Tuning an antibody against ribosomal protein uL11

The surface this antibody covers on uL11, a large ribosomal subunit protein from Aeropyrum pernix, has two parts: loops rich in aspartate and lysine, and neighbouring helices that mix charged and hydrophobic side chains.

Target: MVKGSQVKPSTTELLLKAVSAKAPSGDPIHQKIGDLPFEKIVEIAIEKKPDLLAKTLKAAVKTILGSARSIGVTVDGKDPKEVTRQVDEGVYDAVLAKYEEKWEEAEG

Starting antibody Fv: VH: EVQLVQSGAEVKKPGASVKVSCKASGYTFTSYYIHWVRQAPGQGLEWIGYITTAFGFPTYARKFQGRVTMTADTSTSTVYMELSSLRSEDTAVYYCARSSSSYGYALDYWGQGTLVTVSS VL: DVQVTQSPSSLSASVGDRVTITCRSSQSLSFFSLKNSLSWYLHKPGKAPQLLIYEASTRASGVPDRFSGSGSGTDFTLTISSLQPEDFATYYCQQNYNTLYTFGQGTKVEIK

Predicted structure:
């Protein structure tokens, strides 16, 4: 029996690579390690769709934002907690709409 | 109503430092990056870097790494750029400009520019 | 680092002429095949630069429709369909595919 597995990067590994950092922040609140545009969070969410429990792009994005916060990565120059509130308030709806088809096409 | 108002012209000697300010108004300061871009006489536009305004986290062009420092003050909605060890080729007009996801992170609004002259 | 190169370096034209300027990137600027991270700016001496086009083909607010952008991947074009007196300026392309920004060297459009 051949075990066909490919090790996919974790969400943390994708975030670290995107900001060119070697490791998460040891103090995420006071010591940031990088910043990403919101659209990069969307890209990671789509790539991670098979590994996420989220059923919508918006929910998946919020999961990635949580991971970014935990390792000291800011998004659009803001705390990911703030960005999460803005996602809930519809601030990013136009951006999210651009990627909805890619989300639907992704395996998961 | 959006405004980016920069500090006035500066004349400096080689080896000195200069600190240029950029005061924002008419929008939510912490929702935008602030960039610095310069143009030396007879030259094109040259990107220096940007700063996250809420956290003061800068990203610099490789050429300026080690000579430039950017800071942000959210209480006054002001960004500062300091360039050290000045040389005559640093003579330029220095612009601040903002970006956000709204215009694909393009530089959608610019300050009026600050002339920095480095001469002996 | 991603480099962008403009052509030509300068050109002479008359009011009413159609003008094209090209910008070539050292690597693809396409994101998910959905957008291209390339912008065009107008710059006159003594004034701040002005954003004309972002994401390769989208006009910024208030920019006249005689300005249009096209292209994808590595090759991009700015077109001015009928040059006006206020359009004599230097034009720059600029990439922002990643966190680092790069301007082209500029194209000066001069009155003939």
């Amino acid at each position: 029996m051949v075990k066909g597995s490919q090790v996919k990067p974790s969400t943390t590994e994708l975030l670290l690579k995107a900001v060119s950092a070697k490791a998460p922040s040891g103090d995420p609140i006071h010591q940031k390690i990088g910043d990403l545009p919101f659209e990069k969070i969307v890209e990671i969410a789509i790539e991670k769709k098979p590994d996420l429990l989220a059923k919508t792009l918006k929910a998946a994005v919020k999961t990635i934002l949580g991971s970014a916060r935990s390792i000291g990565v800011t998004v659009d120059g803001k705390d990911p907690k703030e960005v999460t509130r803005q996602v809930d308030e519809g601030v990013y709806d136009a951006v999210l709409a651009k990627y909805e088809e890619k989300w639907e096409e992704a395996e998961g | 109503e959006v405004q980016l108002v920069q500090s006035g012209a500066e004349v400096k000697k080689p080896g000195a430092s200069v600190k240029v300010s950029c005061k924002a108004s008419g929008y939510t300061f912490t929702s935008y990056y602030i960039h610095w871009v310069r143009q030396a006489p007879g030259q094109g536009l040259e990107w220096i870097g940007y700063i996250t305004t809420a956290f003061g986290f800068p990203t610099y062009a490789r050429k300026f790494q080690g000579r430039v420092t950017m800071t942000a003050d959210t209480s006054t909605s002001t960004v500062y750029m300091e360039l050290s060890s000045l040389r005559s080729e640093d003579t330029a007009v220095y612009y601040c400009a903002r970006s956000s996801s709204s215009y694909g992170y393009a530089l959608d609004y610019w300050g009026q520019g600050t002339l920095v002259t480095v001469s002996s | 680092d991603v480099q962008v190169t403009q052509s030509p370096s300068s050109l002479s034209a008359s009011v009413g002429d159609r003008v094209t300027i090209t910008c070539r990137s050292s690597q693809s600027l396409s994101f998910f095949s959905l957008k291209n991270s390339l912008s065009w700016y107008l710059h006159k001496p003594g004034k701040a630069p002005q954003l004309l086009i972002y994401e390769a083909s989208t006009r910024a607010s208030g920019v006249p429709d005689r300005f249009s952008g096209s292209g994808s991947g590595t090759d991009f074009t700015l077109t001015i369909s009928s040059l006006q007196p206020e359009d004599f300026a230097t034009y720059y392309c600029q990439q922002n595919y990643n966190t680092l920004y790069t301007f082209g060297q500029g194209t000066k459009v001069e009155i003939k």

All structures and outcomes here are computed, not measured. Binder residues carry H: for the heavy chain or L: for the light, target residues have no prefix, and numbering is sequential along each chain. Each trial modifies the running best, initially the starting design, and is compared with it.

Problem: Predict how H:F57I, L:F31L and L:K35V together affect complex formation.

Solution: It is predicted to be strongly favoured, and this becomes the running best. H:Ile57 keeps Lys32 and Gly34 while trading Ile33 for Thr74. L:Leu31 gives up the phenylalanine's contacts with Glu39, Glu43 and Tyr99, and L:Val35 exchanges a salt bridge to Glu39 for packing against Lys98. Elsewhere, H:Tyr105 gains Glu39. Smaller aliphatic side chains may let the loops settle better, but no single substitution can take the credit.

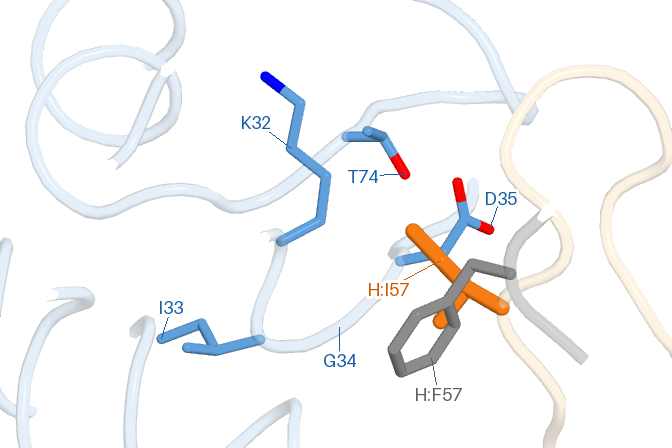
H:F57I beside Lys32, Gly34 and Thr74, with the old side chain gray, the new one orange and target residues blue. The close-ups each come from a single predicted structure, whose polar contacts are dashed; the discussion ignores those that don't recur across predictions.

Problem: What's the likely effect of H:T52S with H:Y105L?

Solution: Likely a large loss in binding. The variant cannot be placed reliably, leaving only the old contacts as clues. H:Thr52 rests against Asp35 and Gly77, while H:Tyr105 covers Pro37 and hydrogen-bonds to Asp76 and the Phe38 backbone. Leucine's side chain cannot form those bonds, a plausible cost.

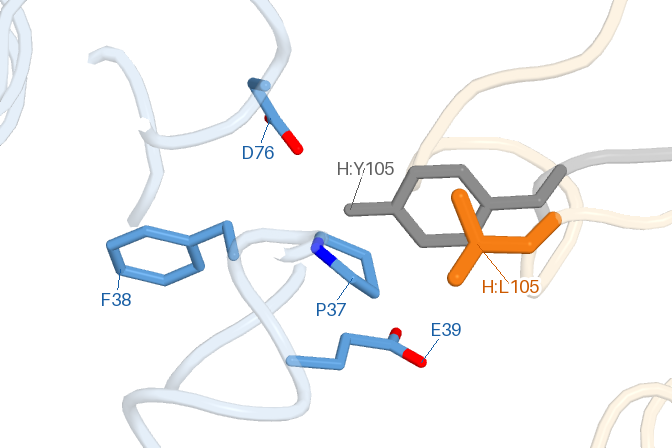
H:Y105L with Pro37, Phe38, Glu39 and Asp76.

Problem: Do H:F55Y and L:V34's parent substitution, L:L34V, make the antibody bind better?

Solution: Yes, predicted binding goes up, and both join the running best. H:Tyr55 keeps a ring against Lys32, Thr74 and Lys78. Where L:Leu34 only grazes the helix, L:Val34 nestles against Lys98 and Tyr99, and L:Leu31 and L:Phe32 now reach Tyr99 too. The shorter side chain may let this light-chain loop sit closer.

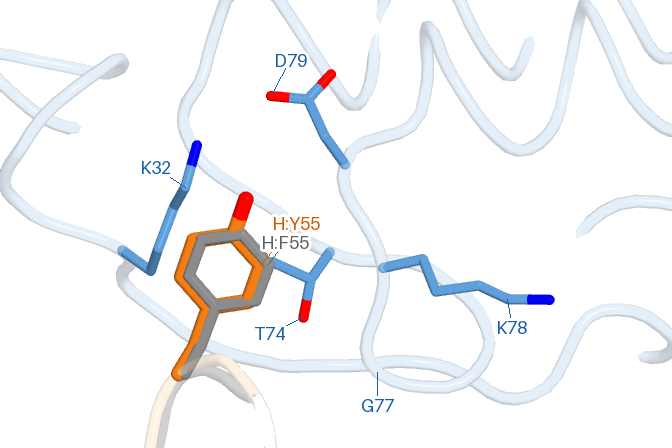
H:F55Y among Lys32, Thr74 and Lys78.

Problem: Would H:Y33R, H:Y55G and L:F32I improve the binder?

Solution: Probably not; it looks far worse. H:Tyr33 hydrogen-bonds to Asp35 and lies against Asp76, whereas arginine forms salt bridges to both. L:Ile32 retains the phenylalanine's helical partners, but H:Gly55 abandons Lys32, Thr74 and Lys78. The new charge pairs may not repay the lost aromatic packing.

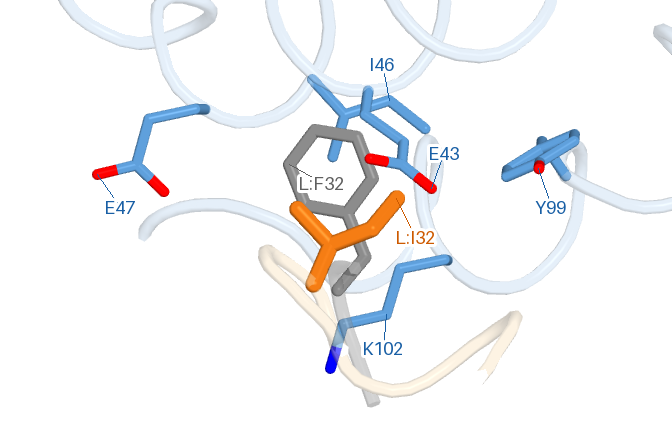
L:F32I near Glu43, Ile46, Tyr99 and Lys102, with the old binder laid onto the new pose.

Problem: Assess whether H:Y33R, H:Y55G and L:L31F are likely to raise or lower affinity.

Solution: Affinity is predicted to fall sharply. L:Phe31 adds Glu39 to the leucine's contacts, H:Arg33 again pairs with both aspartates, and H:Gly55 trades ring packing for a backbone hydrogen bond to Gly77. Suspicion falls on the heavy-chain pair shared with the previous trial, though neither substitution is isolated.

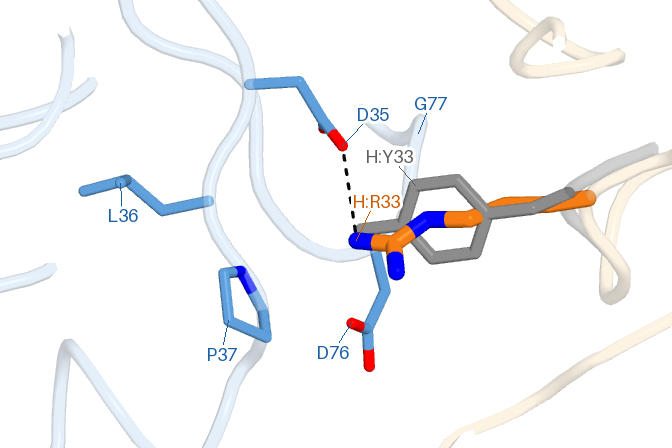
H:Y33R beside Asp35 and Asp76.

Problem: Predict how L:E55D and L:T99V affect complex formation.

Solution: It is predicted to be strongly disfavoured. L:Val99 touches Pro37 just as threonine does, but L:Asp55 loses the glutamate's salt bridge to Lys98. Aspartate has the same charge and one less methylene, so reach may be the issue.

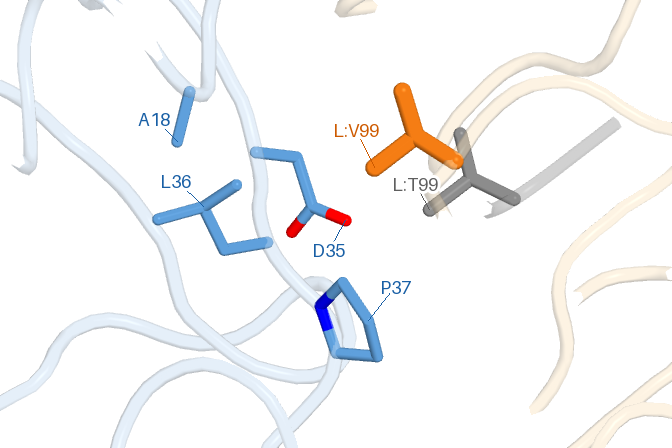
L:T99V near Leu36 and Pro37.

Problem: What's the likely effect of H:Y33D with H:S101H?

Solution: A large loss in binding is expected. H:His101 lies against Tyr92, which serine only brushes. However, H:Asp33 replaces the tyrosine's hydrogen bond and packing with a negative charge beside Asp35, and repulsion probably contributes.

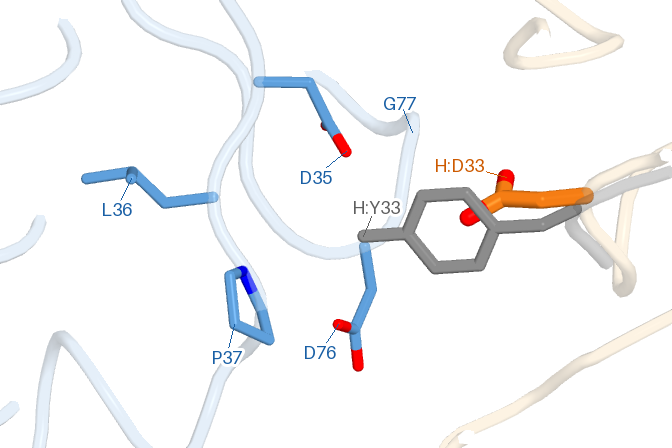
H:Y33D with Asp35, Pro37 and Asp76.

Problem: Do H:S101P and L:V34L make the antibody bind better?

Solution: No, modelled binding is much weaker. H:Pro101 makes fuller contact with Asp76 than serine does, but H:Tyr105 loses its packing there and its bond to the Phe38 backbone. L:Leu34 keeps Tyr99 and drops Lys98. Rigid proline may distort the loop that positions H:Tyr105.

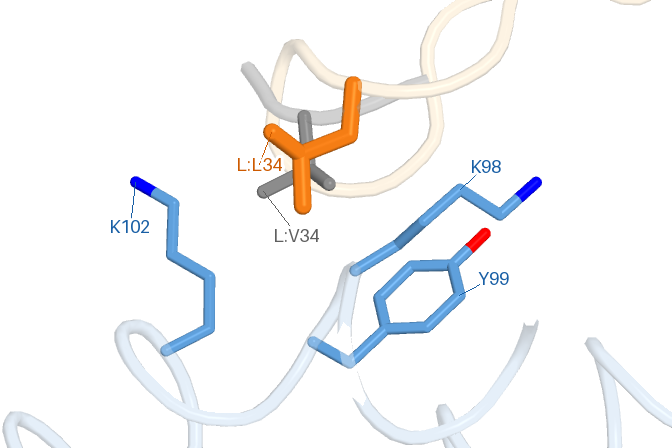
L:V34L alongside Lys98, Tyr99 and Lys102.

Problem: Would L:V34L with L:V35S improve the binder?

Solution: Probably not; it looks much worse. L:Leu34 keeps both of the valine's partners this time, but L:Ser35 leaves Tyr99, and L:Phe32 loses Glu43 and Tyr99. New hydrogen bonds elsewhere apparently cannot replace the hydrophobic cover around that tyrosine.

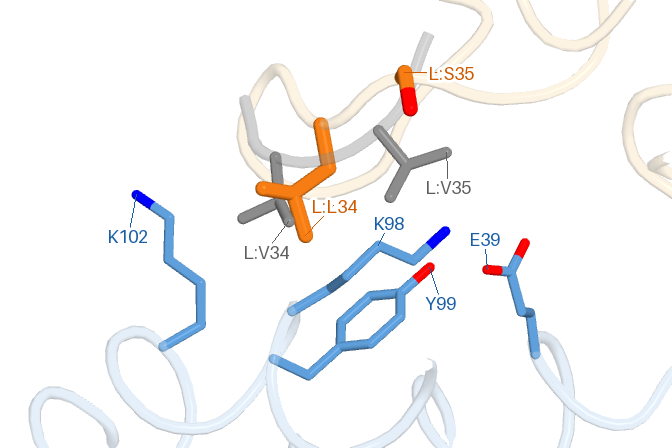
L:V34L and L:V35S with Glu39, Lys98 and Tyr99.

Problem: Assess whether a variant with H:Y33H and H:Y55S is likely to gain or lose affinity.

Solution: It is expected to lose affinity. H:His33 keeps Asp76 but releases Asp35, which hydrogen-bonds to H:Tyr50 instead. H:Ser55 bonds to the Gly77 backbone in place of the tyrosine's broad packing. Both replacements probably cover the target's loops less well.

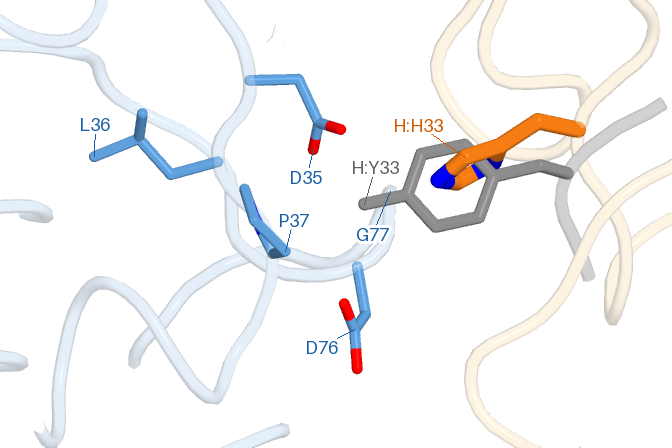
H:Y33H near Asp35, Asp76 and Gly77.

Problem: Predict how H:Y33H and L:V35G affect complex formation.

Solution: It is predicted to be disfavoured. Histidine again gives up Asp35, and L:Gly35 has no side chain to continue the valine's contact with Tyr99. The salt bridge between L:Glu55 and Lys98 also disappears, so the cost may lie on either chain.

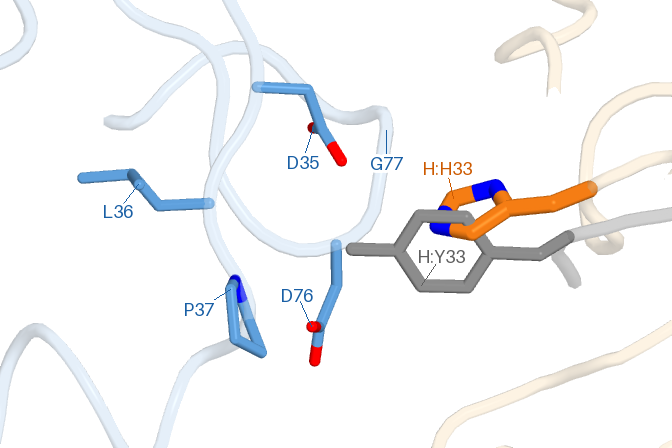
H:Y33H with Asp35, Pro37 and Asp76.

Problem: What's the likely effect of H:Y55S with L:S30L?

Solution: The prediction is a loss in binding. Neither L:Ser30 nor L:Leu30 makes lasting contact with the target, although neighbouring L:Leu31 loses Glu43 and Tyr99. H:Ser55 merely skims Thr74 and Gly77, again suggesting that a ring better suits the long hydrocarbon stems of Lys32 and Lys78.

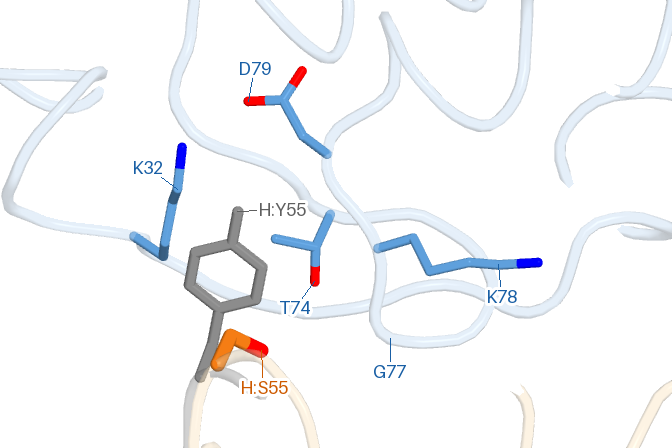
H:Y55S among Lys32, Thr74, Gly77 and Lys78.

Problem: Do H:S31D and L:S37Y make the antibody bind better?

Solution: Yes, predicted binding rises slightly, and both enter the running best. Neither serine engages the target consistently. H:Asp31 now forms a salt bridge with Lys78, while L:Tyr37 leans on Glu39 and hydrogen-bonds to it and to Tyr99. Either addition could account for the small gain.

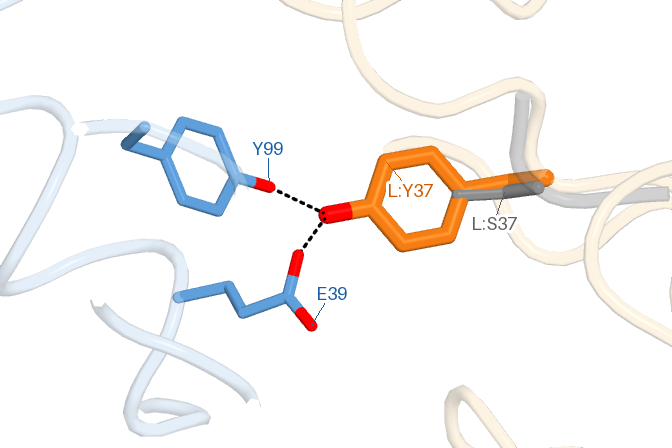
L:S37Y beside Glu39 and Tyr99.

Problem: Would L:V35S with L:Y37S improve the binder?

Solution: Probably not; it looks slightly worse. L:Ser35 swaps packing against Lys98 and Tyr99 for a hydrogen bond to Glu39, L:Ser37 loses the tyrosine's contacts, and the H:Asp31 salt bridge opens. The new bond may soften these losses, but the contacts do not clearly explain so small a penalty.

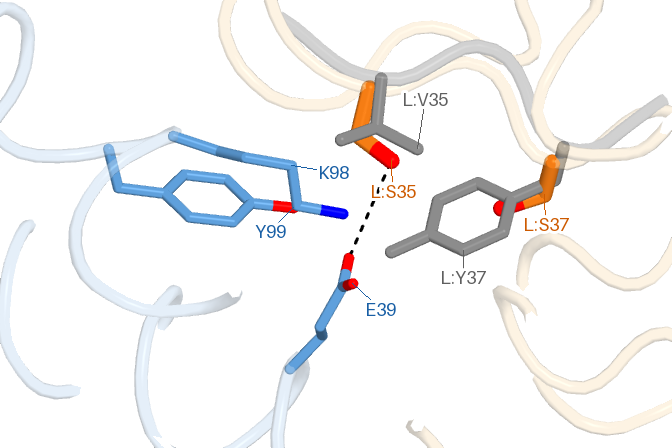
L:V35S and L:Y37S with Glu39, Lys98 and Tyr99.

The best design overall carries H:S31D, H:F55Y, H:F57I, L:F31L, L:L34V, L:K35V and L:S37Y. Its interface is confidently modelled, and it is predicted to bind far better than the start.

Final design: VH: EVQLVQSGAEVKKPGASVKVSCKASGYTFTDYYIHWVRQAPGQGLEWIGYITTAYGIPTYARKFQGRVTMTADTSTSTVYMELSSLRSEDTAVYYCARSSSSYGYALDYWGQGTLVTVSS VL: DVQVTQSPSSLSASVGDRVTITCRSSQSLSLFSVVNYLSWYLHKPGKAPQLLIYEASTRASGVPDRFSGSGSGTDFTLTISSLQPEDFATYYCQQNYNTLYTFGQGTKVEIK

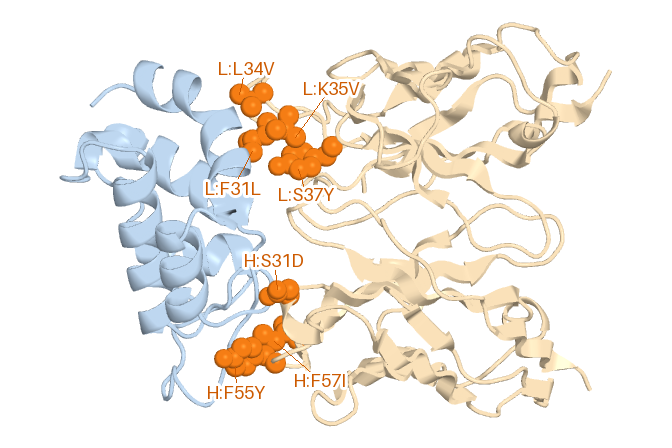
The final complex, with the target pale blue, the binder pale orange and side chains that differ from the start as orange spheres.

On the target's loops, the predictions favour tyrosines: H:Tyr33 and H:Tyr105 for packing and hydrogen bonds around Asp35, Pro37 and Asp76, and H:Tyr55 for a ring against Lys32 and Lys78. On the helices, they favour compact hydrophobic side chains, with L:Leu31, L:Val34 and L:Val35 joining L:Phe32 around Tyr99. They also favour polar groups that reach a partner: L:Glu55 to Lys98 and, as a modest joint addition, H:Asp31 to Lys78 and L:Tyr37 to Glu39.

Because substitutions come in groups, each preference is an inference. Still, the predictions argue against replacing H:Tyr33 with either charge or with histidine, stripping the ring from H:Tyr55 or H:Tyr105, putting proline at H:Ser101, shortening L:Glu55, enlarging L:Val34, or reducing L:Val35 to serine or glycine.